The binder covered one face of a bacterial cold-shock DNA-binding protein, a surface of β-strands with exposed aromatic side chains, bordered by loops carrying lysines and acidic residues. The starting design was an 86-residue helical minibinder that could not be placed on the target with confidence. All structures and outcomes here came from computation, and none from an experiment.

Target sequence: MWFTAVNDTRQKIRRAPASNKEYTVAQGTVKWFNAEKGFGFIAVDGGQDVFVHYTAIQMEGYKTLDQNQRVEFEIVQGQKGPQADAVRPLSS

Starting binder sequence: MSAEEILKRAKKVLKDEPELVTMFKQLISAARMAASENEKKIIFEAIEDRLEELEKEKGSKKFKKLAKKFRSFMLDLAEVFGFSNQ

Structure prediction before any mutation:
């Protein structure tokens, strides 16, 4: 079920036709976030869960996420795998 | 045994509780992000905390049986990630 539904609205690219992406903006729902430990996981719309460290959260005030919170973020590939960056509440 | 092999087994054993399969995948992903043994320990503790919360919420005999199996798989993972003195 992943990635099939999001290919249009949140891609920041002039997305090359079948080539892999270089950068991806995604939306998702926070599965859980442990503020004391400083990390959690986001269920990516149409994708697999992605790790989020509190330092990747872009919020005014304190850097925490609530279970079931809707967020917008970037998926970046690190040497240890994909993780969320630039995480912010999904605005509308 | 590799983390992928342990995950494959865990998926089969835990399939009736998809949330446990999801948590196991999350454990592996987070542990790979850890920079040190202390951070890996913290991650395992956080997953155990989540498991205890779920046991309190669900409380069924079946779920508690699966939670015990989940903990057994966590021990196997701990060896892979170096908790048992690699």
């Amino acid at each position: 079920m992943w990635f099939t539904a999001v290919n249009d609205t949140r891609q920041k690219i002039r997305r090359a036709p079948a080539s892999n992406k270089e950068y991806t903006v995604a939306q998702g729902t926070v599965k859980w976030f442990n503020a004391e430990k400083g990390f959690g996981f986001i269920a990516v719309d149409g994708g697999q869960d992605v790790f989020v460290h509190y330092t990747a959260i872009q919020m005014e005030g304190y850097k925490t996420l609530d279970q079931n919170q809707r967020v917008e973020f970037e998926i970046v590939q690190g040497q240890k795998g994909p993780q969320a960056d630039a995480v912010r509440p999904l605005s509308s | 045994m590799s983390a992928e092999e342990i995950l494959k087994r865990a998926k089969k054993v835990l399939k009736d509780e998809p949330e446990l399969v999801t948590m196991f995948k999350q454990l592996i992903s987070a542990a790979r992000m850890a920079a040190s043994e202390n951070e890996k320990k913290i991650i395992f503790e956080a997953i155990e905390d989540r498991l205890e919360e779920l046991e309190k919420e669900k409380g069924s005999k079946k779920f508690k049986k699966l939670a015990k199996k989940f903990r057994s798989f966590m021990l196997d993972l701990a060896e892979v990630f170096g908790f048992s003195n690699q």

Each round was compared with the working design, the best one up to that point.

## Round 1: helices 2 and 3

Ser29→Thr + Arg32→Met + Ala46→Lys + Arg50→Leu changed two positions in each helix, none with reliable contacts to begin with. The set ranked worse and was dropped. The binder's placement remained uncertain, so no single mutation or contact could be blamed.

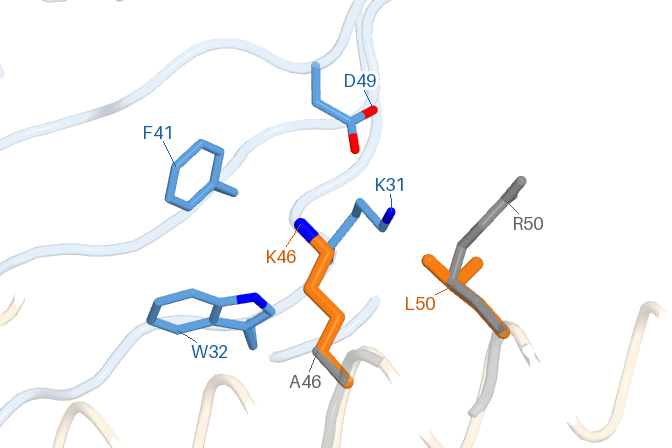
Ala46→Lys + Arg50→Leu near target Lys31, Trp32, Phe41 and Asp49, with old side chains in gray, new ones in orange and target residues in blue. Here and below, any dashes link polar atoms that lie close in one sampled model; some don't hold up in repeat predictions, and the text doesn't count them.

## Round 2: position 34

Ala34→Asp put a negative charge in the loop between helices 2 and 3, where the alanine had no known partner. This was expected to hurt and was not kept. There was still no dependable structure to explain why.

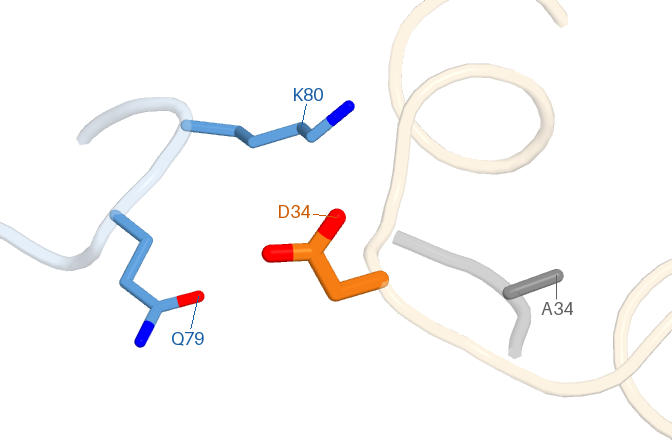
Ala34→Asp with target Gln79 and Lys80.

## Round 3: position 38

Asn38→Glu added an acid near the start of helix 3, again at a position without established contacts. It ranked better and became the working design. The binder now had a defined position on the target, although Glu38 itself made no lasting contact. The effect may have been indirect, since glutamate favors helices more than asparagine does and suits their first turn.

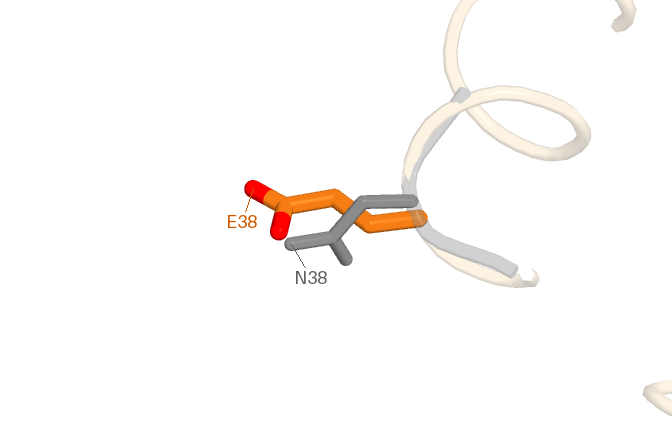
Asn38→Glu, with no target residue near enough to draw.

## Round 4: position 42

Ile42→Val shortened a helix 3 side chain that lay against target Ile13 and Lys37. The variant ranked worse, and isoleucine stayed. The binding arrangement became uncertain again, suggesting that the extra carbon was needed to reach the target's nonpolar atoms.

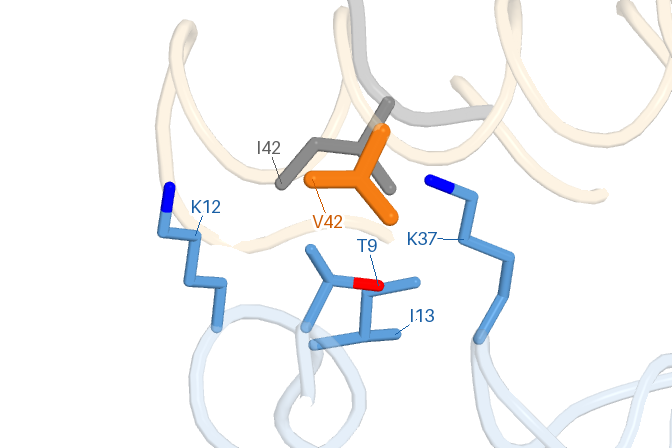
Ile42→Val with target Thr9, Lys12, Ile13 and Lys37.

## Round 5: position 46

Ala46→Leu enlarged a helix 3 residue that rested on target Lys37 and Phe39. The mutation was expected to hurt and was set aside. No reliable complex emerged. If alanine already filled this gap, leucine probably held the helix away from the surface.

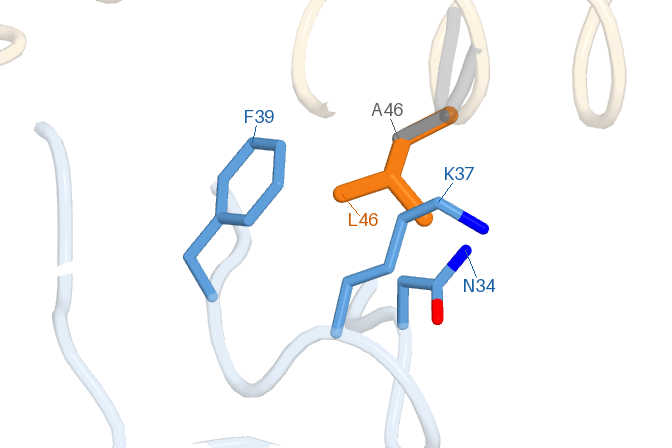
Ala46→Leu with target Asn34, Lys37 and Phe39.

## Round 6: position 34

Ala34→Glu altered the loop residue whose backbone now hydrogen-bonded to target Lys80. It ranked far worse and was discarded. The binder lost its defined placement. Both acids tried here had fared poorly despite the nearby lysine, perhaps because the loop tolerated them badly, though the contacts did not settle this.

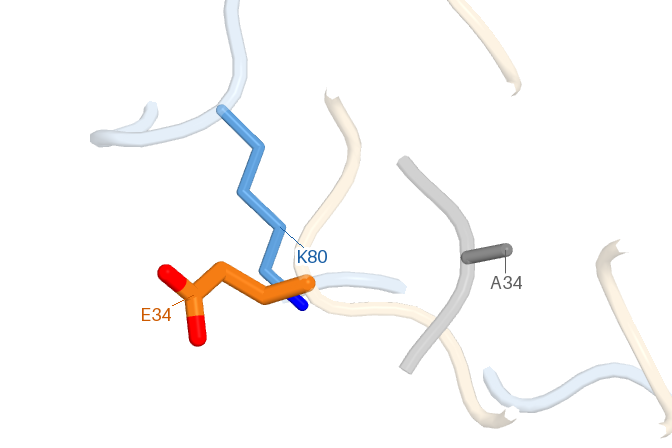
Ala34→Glu beside target Lys80.

## Round 7: helices 2 and 3

Met33→Phe + Glu39→Thr + Ile42→Val + Ile43→Met changed four interface residues. Met33 lay on target Phe51, Lys80 and Gly81, while Glu39 touched Ile13 and formed a salt bridge and a hydrogen bond with Arg14. Ile42 met target Ile13 and Lys37, and Ile43 met Phe39.

The combination was expected to hurt badly and was not adopted. It left no trustworthy contacts. Ile42→Val had been unfavorable alone, but the shares of the others could not be separated.

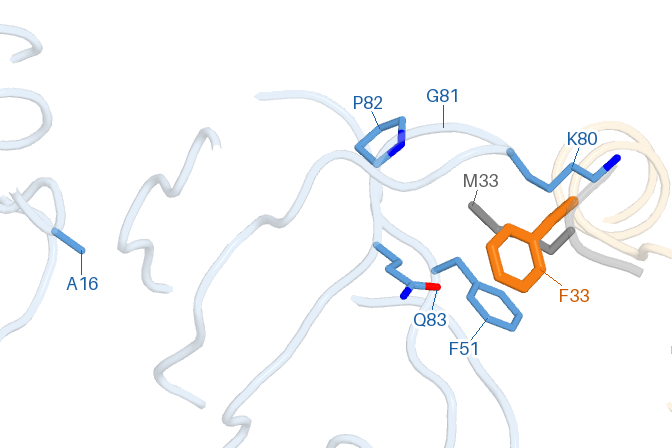
Met33→Phe with target Phe51, Lys80, Gly81 and Pro82.

## Round 8: position 49

Asp49→Asn removed the charge from a helix 3 residue that formed a salt bridge with target Lys37. The result ranked far worse, so aspartate remained. The complex was no longer well defined. Because the two side chains are nearly the same shape, the lost charge pairing was the likeliest cause.

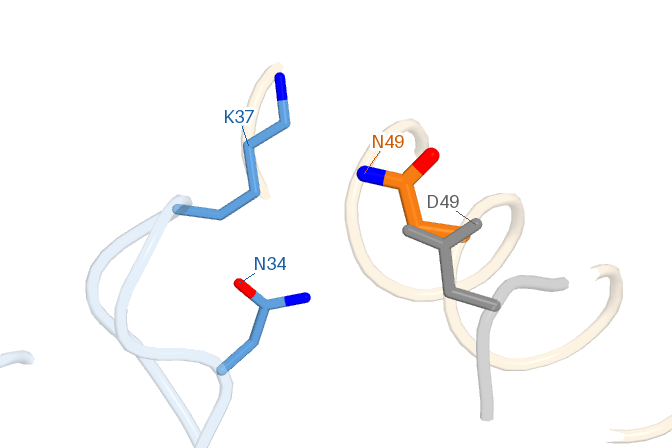
Asp49→Asn with target Asn34 and Lys37.

## Round 9: position 50

Arg50→His replaced a long helix 3 side chain that lay against target Trp32. This ranked worse and was dropped. The binder's position became doubtful. Arginine can lay both its aliphatic stem and its flat, charged tip on an indole ring, which the shorter, mostly neutral histidine probably could not match.

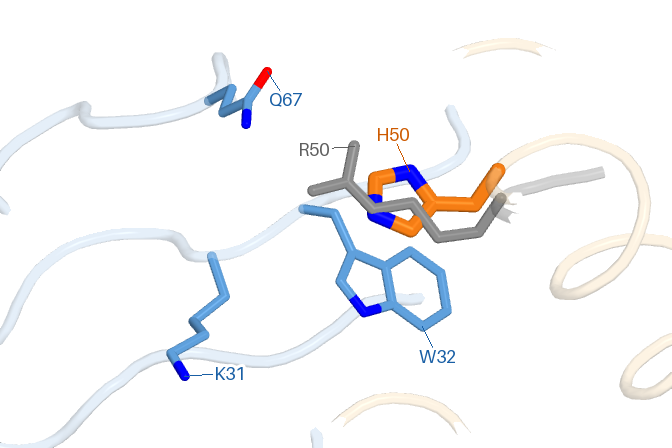
Arg50→His with target Lys31, Trp32 and Gln67.

## Round 10: position 33

Met33→Ala trimmed the helix 2 residue that covered target Phe51, Lys80 and Gly81. It was expected to hurt, and methionine was retained. No firm placement survived, plausibly because a methyl group could not span the space between the phenylalanine and the neighboring loop.

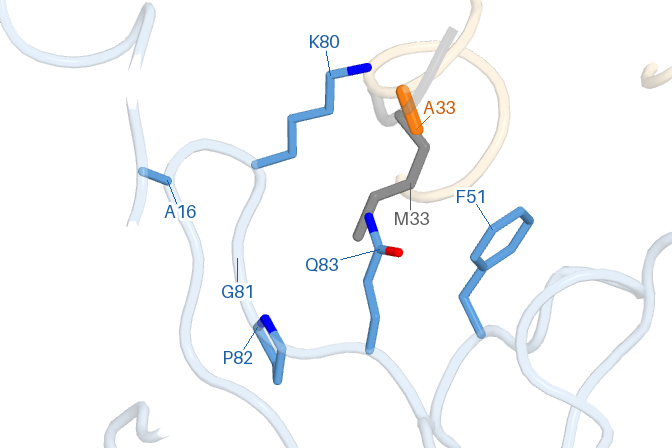
Met33→Ala with target Phe51, Lys80, Gly81 and Pro82.

## Round 11: position 39

Glu39→Tyr exchanged an acid for an aromatic ring in helix 3. The glutamate touched target Ile13 and bonded to both the side chain and the backbone of Arg14. The variant ranked worse and was not carried forward. Its contacts were unresolved, but losing the charge or adding bulk could have been responsible.

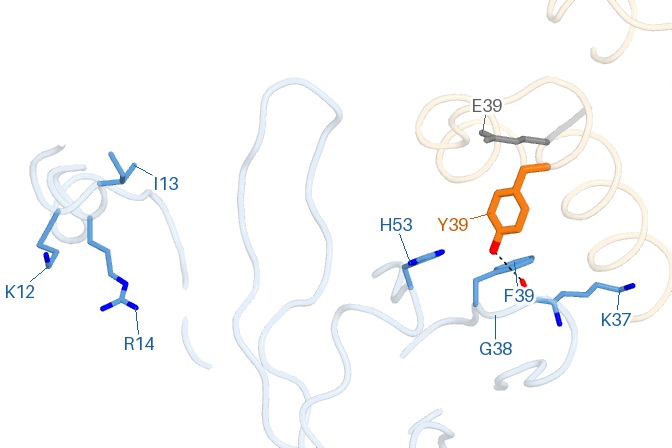
Glu39→Tyr with target Lys12, Ile13, Arg14 and Phe39.

## Round 12: position 26

Gln26→Ile made a helix 2 position nonpolar. The glutamine hydrogen-bonded to target Trp32 and Asp49 and rested on Phe41. The mutation was expected to hurt severely and was discarded. The binder had no convincing placement. Isoleucine's side chain cannot form hydrogen bonds, so it probably left those polar partners unsatisfied.

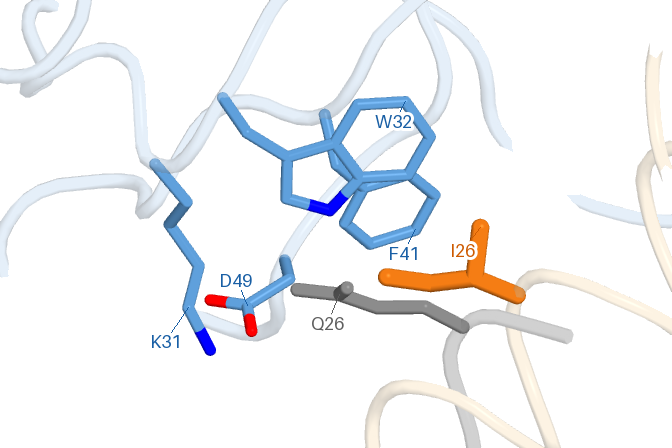
Gln26→Ile with target Lys31, Trp32, Phe41 and Asp49.

## Round 13: position 45

Glu45→Pro changed a residue within helix 3 that only grazed target Lys37. It ranked far worse, and the working design stood. The complex became uncertain. Proline lacks the backbone NH that a helix needs, so distortion of this interface helix was a likelier cause than the loss of one marginal contact.

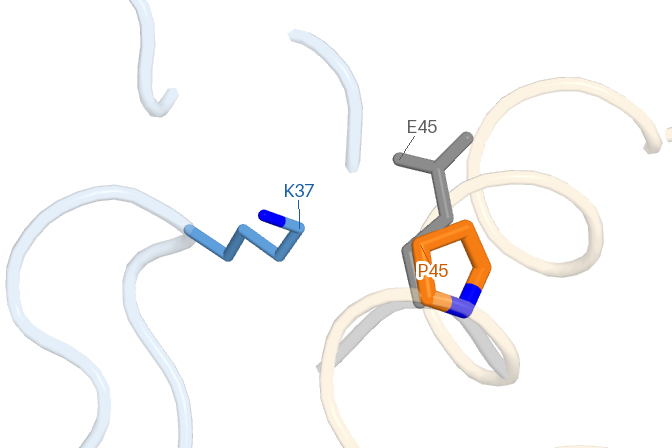
Glu45→Pro beside target Lys37.

## Round 14: helices 2 and 3 and their loop

Gln26→Met + Met33→Lys + Ala34→Glu + Arg50→Met reached across the interface. Gln26 bonded to target Trp32 and Asp49, Met33 covered Phe51 and the Lys80 loop, Ala34 bonded to Lys80 through its backbone, and Arg50 lay on Trp32.

Together they ranked far worse and were dropped. No dependable arrangement remained. Ala34→Glu had been very unfavorable alone, so this round said little about the other three.

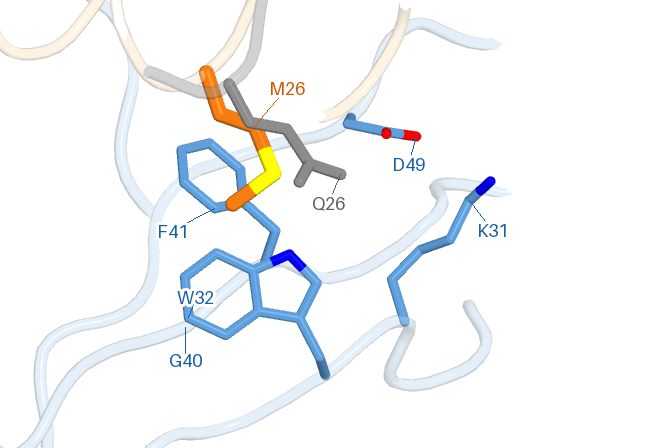
Gln26→Met with target Lys31, Trp32, Phe41 and Asp49.

## Round 15: position 26

Gln26→His put an imidazole ring in place of the amide that bonded to target Trp32 and Asp49 and touched Phe41. It was expected to help greatly and entered the working design.

His26 kept both hydrogen bonds while packing against target Lys31, Trp32, Phe41 and Asp49. Binder Glu39 also gained contact with target Lys12. The ring probably succeeded by combining glutamine's polar bonding with a flat surface suited to aromatic neighbors, a pairing that isoleucine and methionine lacked.

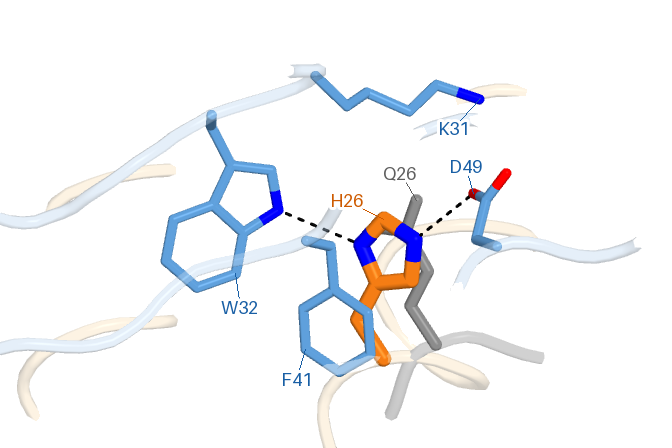
Gln26→His with target Lys31, Trp32, Phe41 and Asp49.

## Round 16: helices and loops

Ser29→Ile + Ala35→Glu + Ala46→Gly + Ser84→Asn came as one set. Ser29 lay on target Phe41, Ala35 brushed Arg14 and Lys80, Ala46 rested on Lys37 and Phe39, and Ser84 had no steady partner. The set ranked better, and all four were carried forward.

Ile29 offered Phe41 a larger nonpolar surface, Gly46 lightly touched target Asn34, Lys37 and Phe39, and neither Glu35 nor Asn84 held a contact. Binder Glu45 now packed on Lys37, and binder Asp49 gained a hydrogen bond to Asn34 while coming near the like charge of target Glu36. The His26 contact with Lys31, the Ala34 bond to Lys80 and the Glu39 contact with Lys12 were lost. Helix 3 may have settled closer over the glycine, but no mutation could be credited individually.

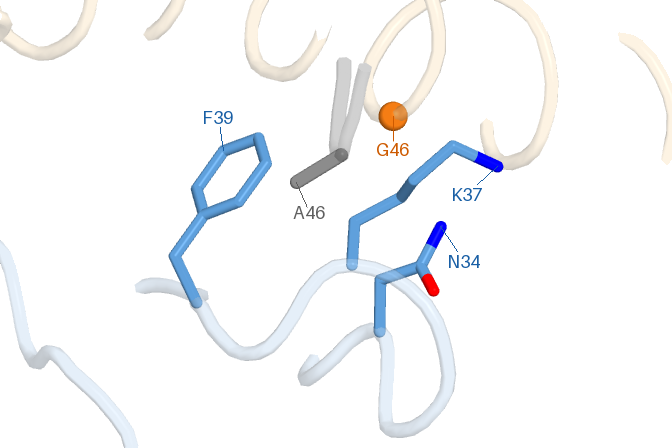
Ala46→Gly with target Asn34, Lys37 and Phe39.

## Round 17: position 41

Lys41→Arg swapped basic residues at a helix 3 position with no persistent target contact. It ranked about the same and was not kept. The arginine found no partner either, consistent with a side chain outside the interface.

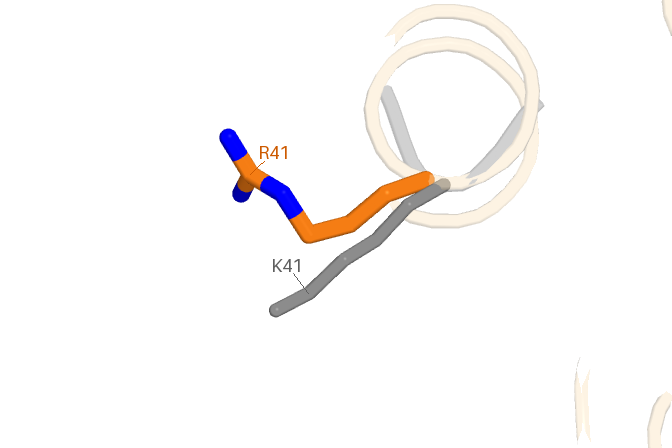
Lys41→Arg, with no target residue close enough to show.

## Round 18: helices 2 and 3 and their loop

Arg32→Tyr + Glu35→Gln + Glu39→Gly + Ile43→Leu mostly altered the rim of the interface. Arg32 grazed target Lys80, Glu35 had no steady contact, Glu39 by now only brushed Trp2, and Ile43 lay on Phe39. The group was expected to hurt and was set aside.

Tyr32 still grazed Lys80, Gln35 met target Ala16, Gly39 skimmed Lys12 and Ile13, and Leu43 touched Ile13 as well as Phe39. Binder Ile47 gained Phe39, while His26 stopped packing on target Asp49. The added contacts did not explain the decline, which may have reflected that loss, the removal of two acids or a glycine loosening the helix.

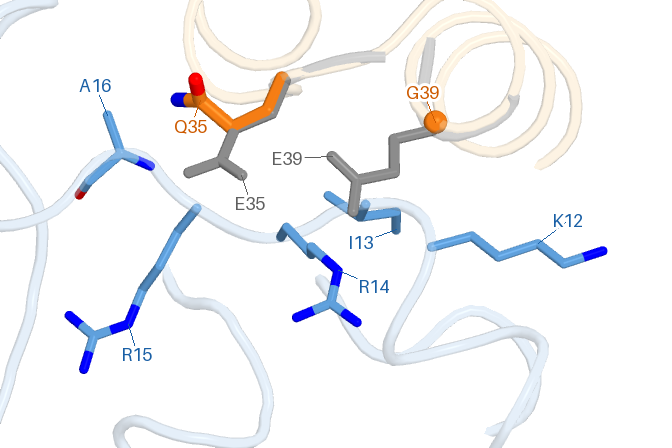
Glu35→Gln + Glu39→Gly with target Lys12, Ile13, Arg14 and Ala16.

## Round 19: position 40

Lys40→Met removed a charge from a helix 3 residue with no lasting target contact. It was expected to make little difference, and the working design was unchanged. Met40 also stayed clear of the target. Binder Glu45 gained a salt bridge to target Lys37 and Met33 lost contact with Gly81, with no evident net effect.

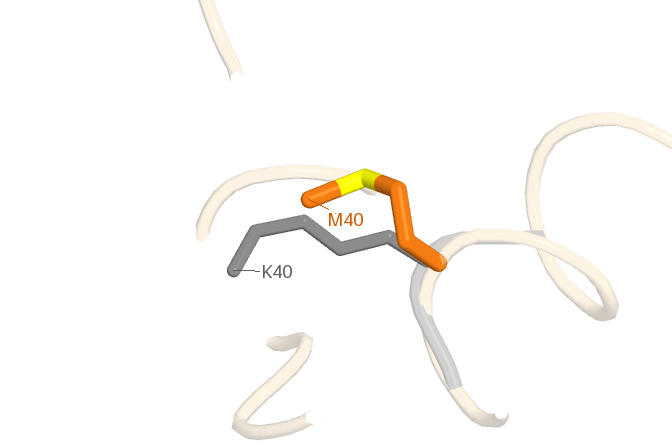
Lys40→Met, with no target residue within drawing range.

## The resulting design

The best design came from round 16 and carried Gln26→His + Ser29→Ile + Ala35→Glu + Asn38→Glu + Ala46→Gly + Ser84→Asn. It ranked far better than the start, and its interface was predicted with confidence.

Final binder sequence: MSAEEILKRAKKVLKDEPELVTMFKHLIIAARMAESEEEKKIIFEGIEDRLEELEKEKGSKKFKKLAKKFRSFMLDLAEVFGFNNQ

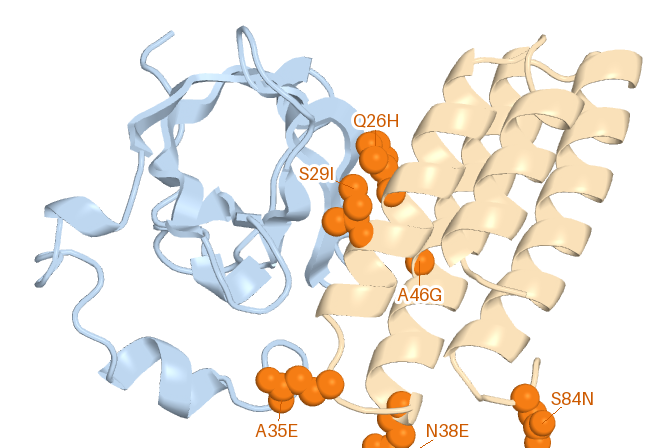
The whole final complex, with the target in pale blue, the binder in pale orange and side chains differing from the start as orange spheres.

## What the target favored

The predictions favored two helices covering the target's aromatic strand residues. On helix 2, position 26 called for a side chain able to hydrogen-bond to target Trp32 and Asp49, with histidine the best tried. Binder Ile29 covered Phe41, Ala30 sat against Phe39, Phe41 and Phe51, and the long Met33 reached from Phe51 to Lys80 and Gly81.

On helix 3, the predictions favored isoleucine over valine at 42 and an acid at 49, both against target Lys37, which Glu45 also touched. They preferred a small residue at 46 and arginine at 50 against target Trp32. Binder Ile43 and Ile47 added nonpolar cover on Phe39 and Trp32, respectively. Glu38 was expected to help without a steady contact, while the mutations at 40 and 41 mattered little.

The changes predicted to be best avoided were a purely nonpolar residue at 26, shorter side chains at 33, 42 or 50, an acid at 34, tyrosine at 39, bulk at 46, loss of the charge at 49, and proline within helix 3.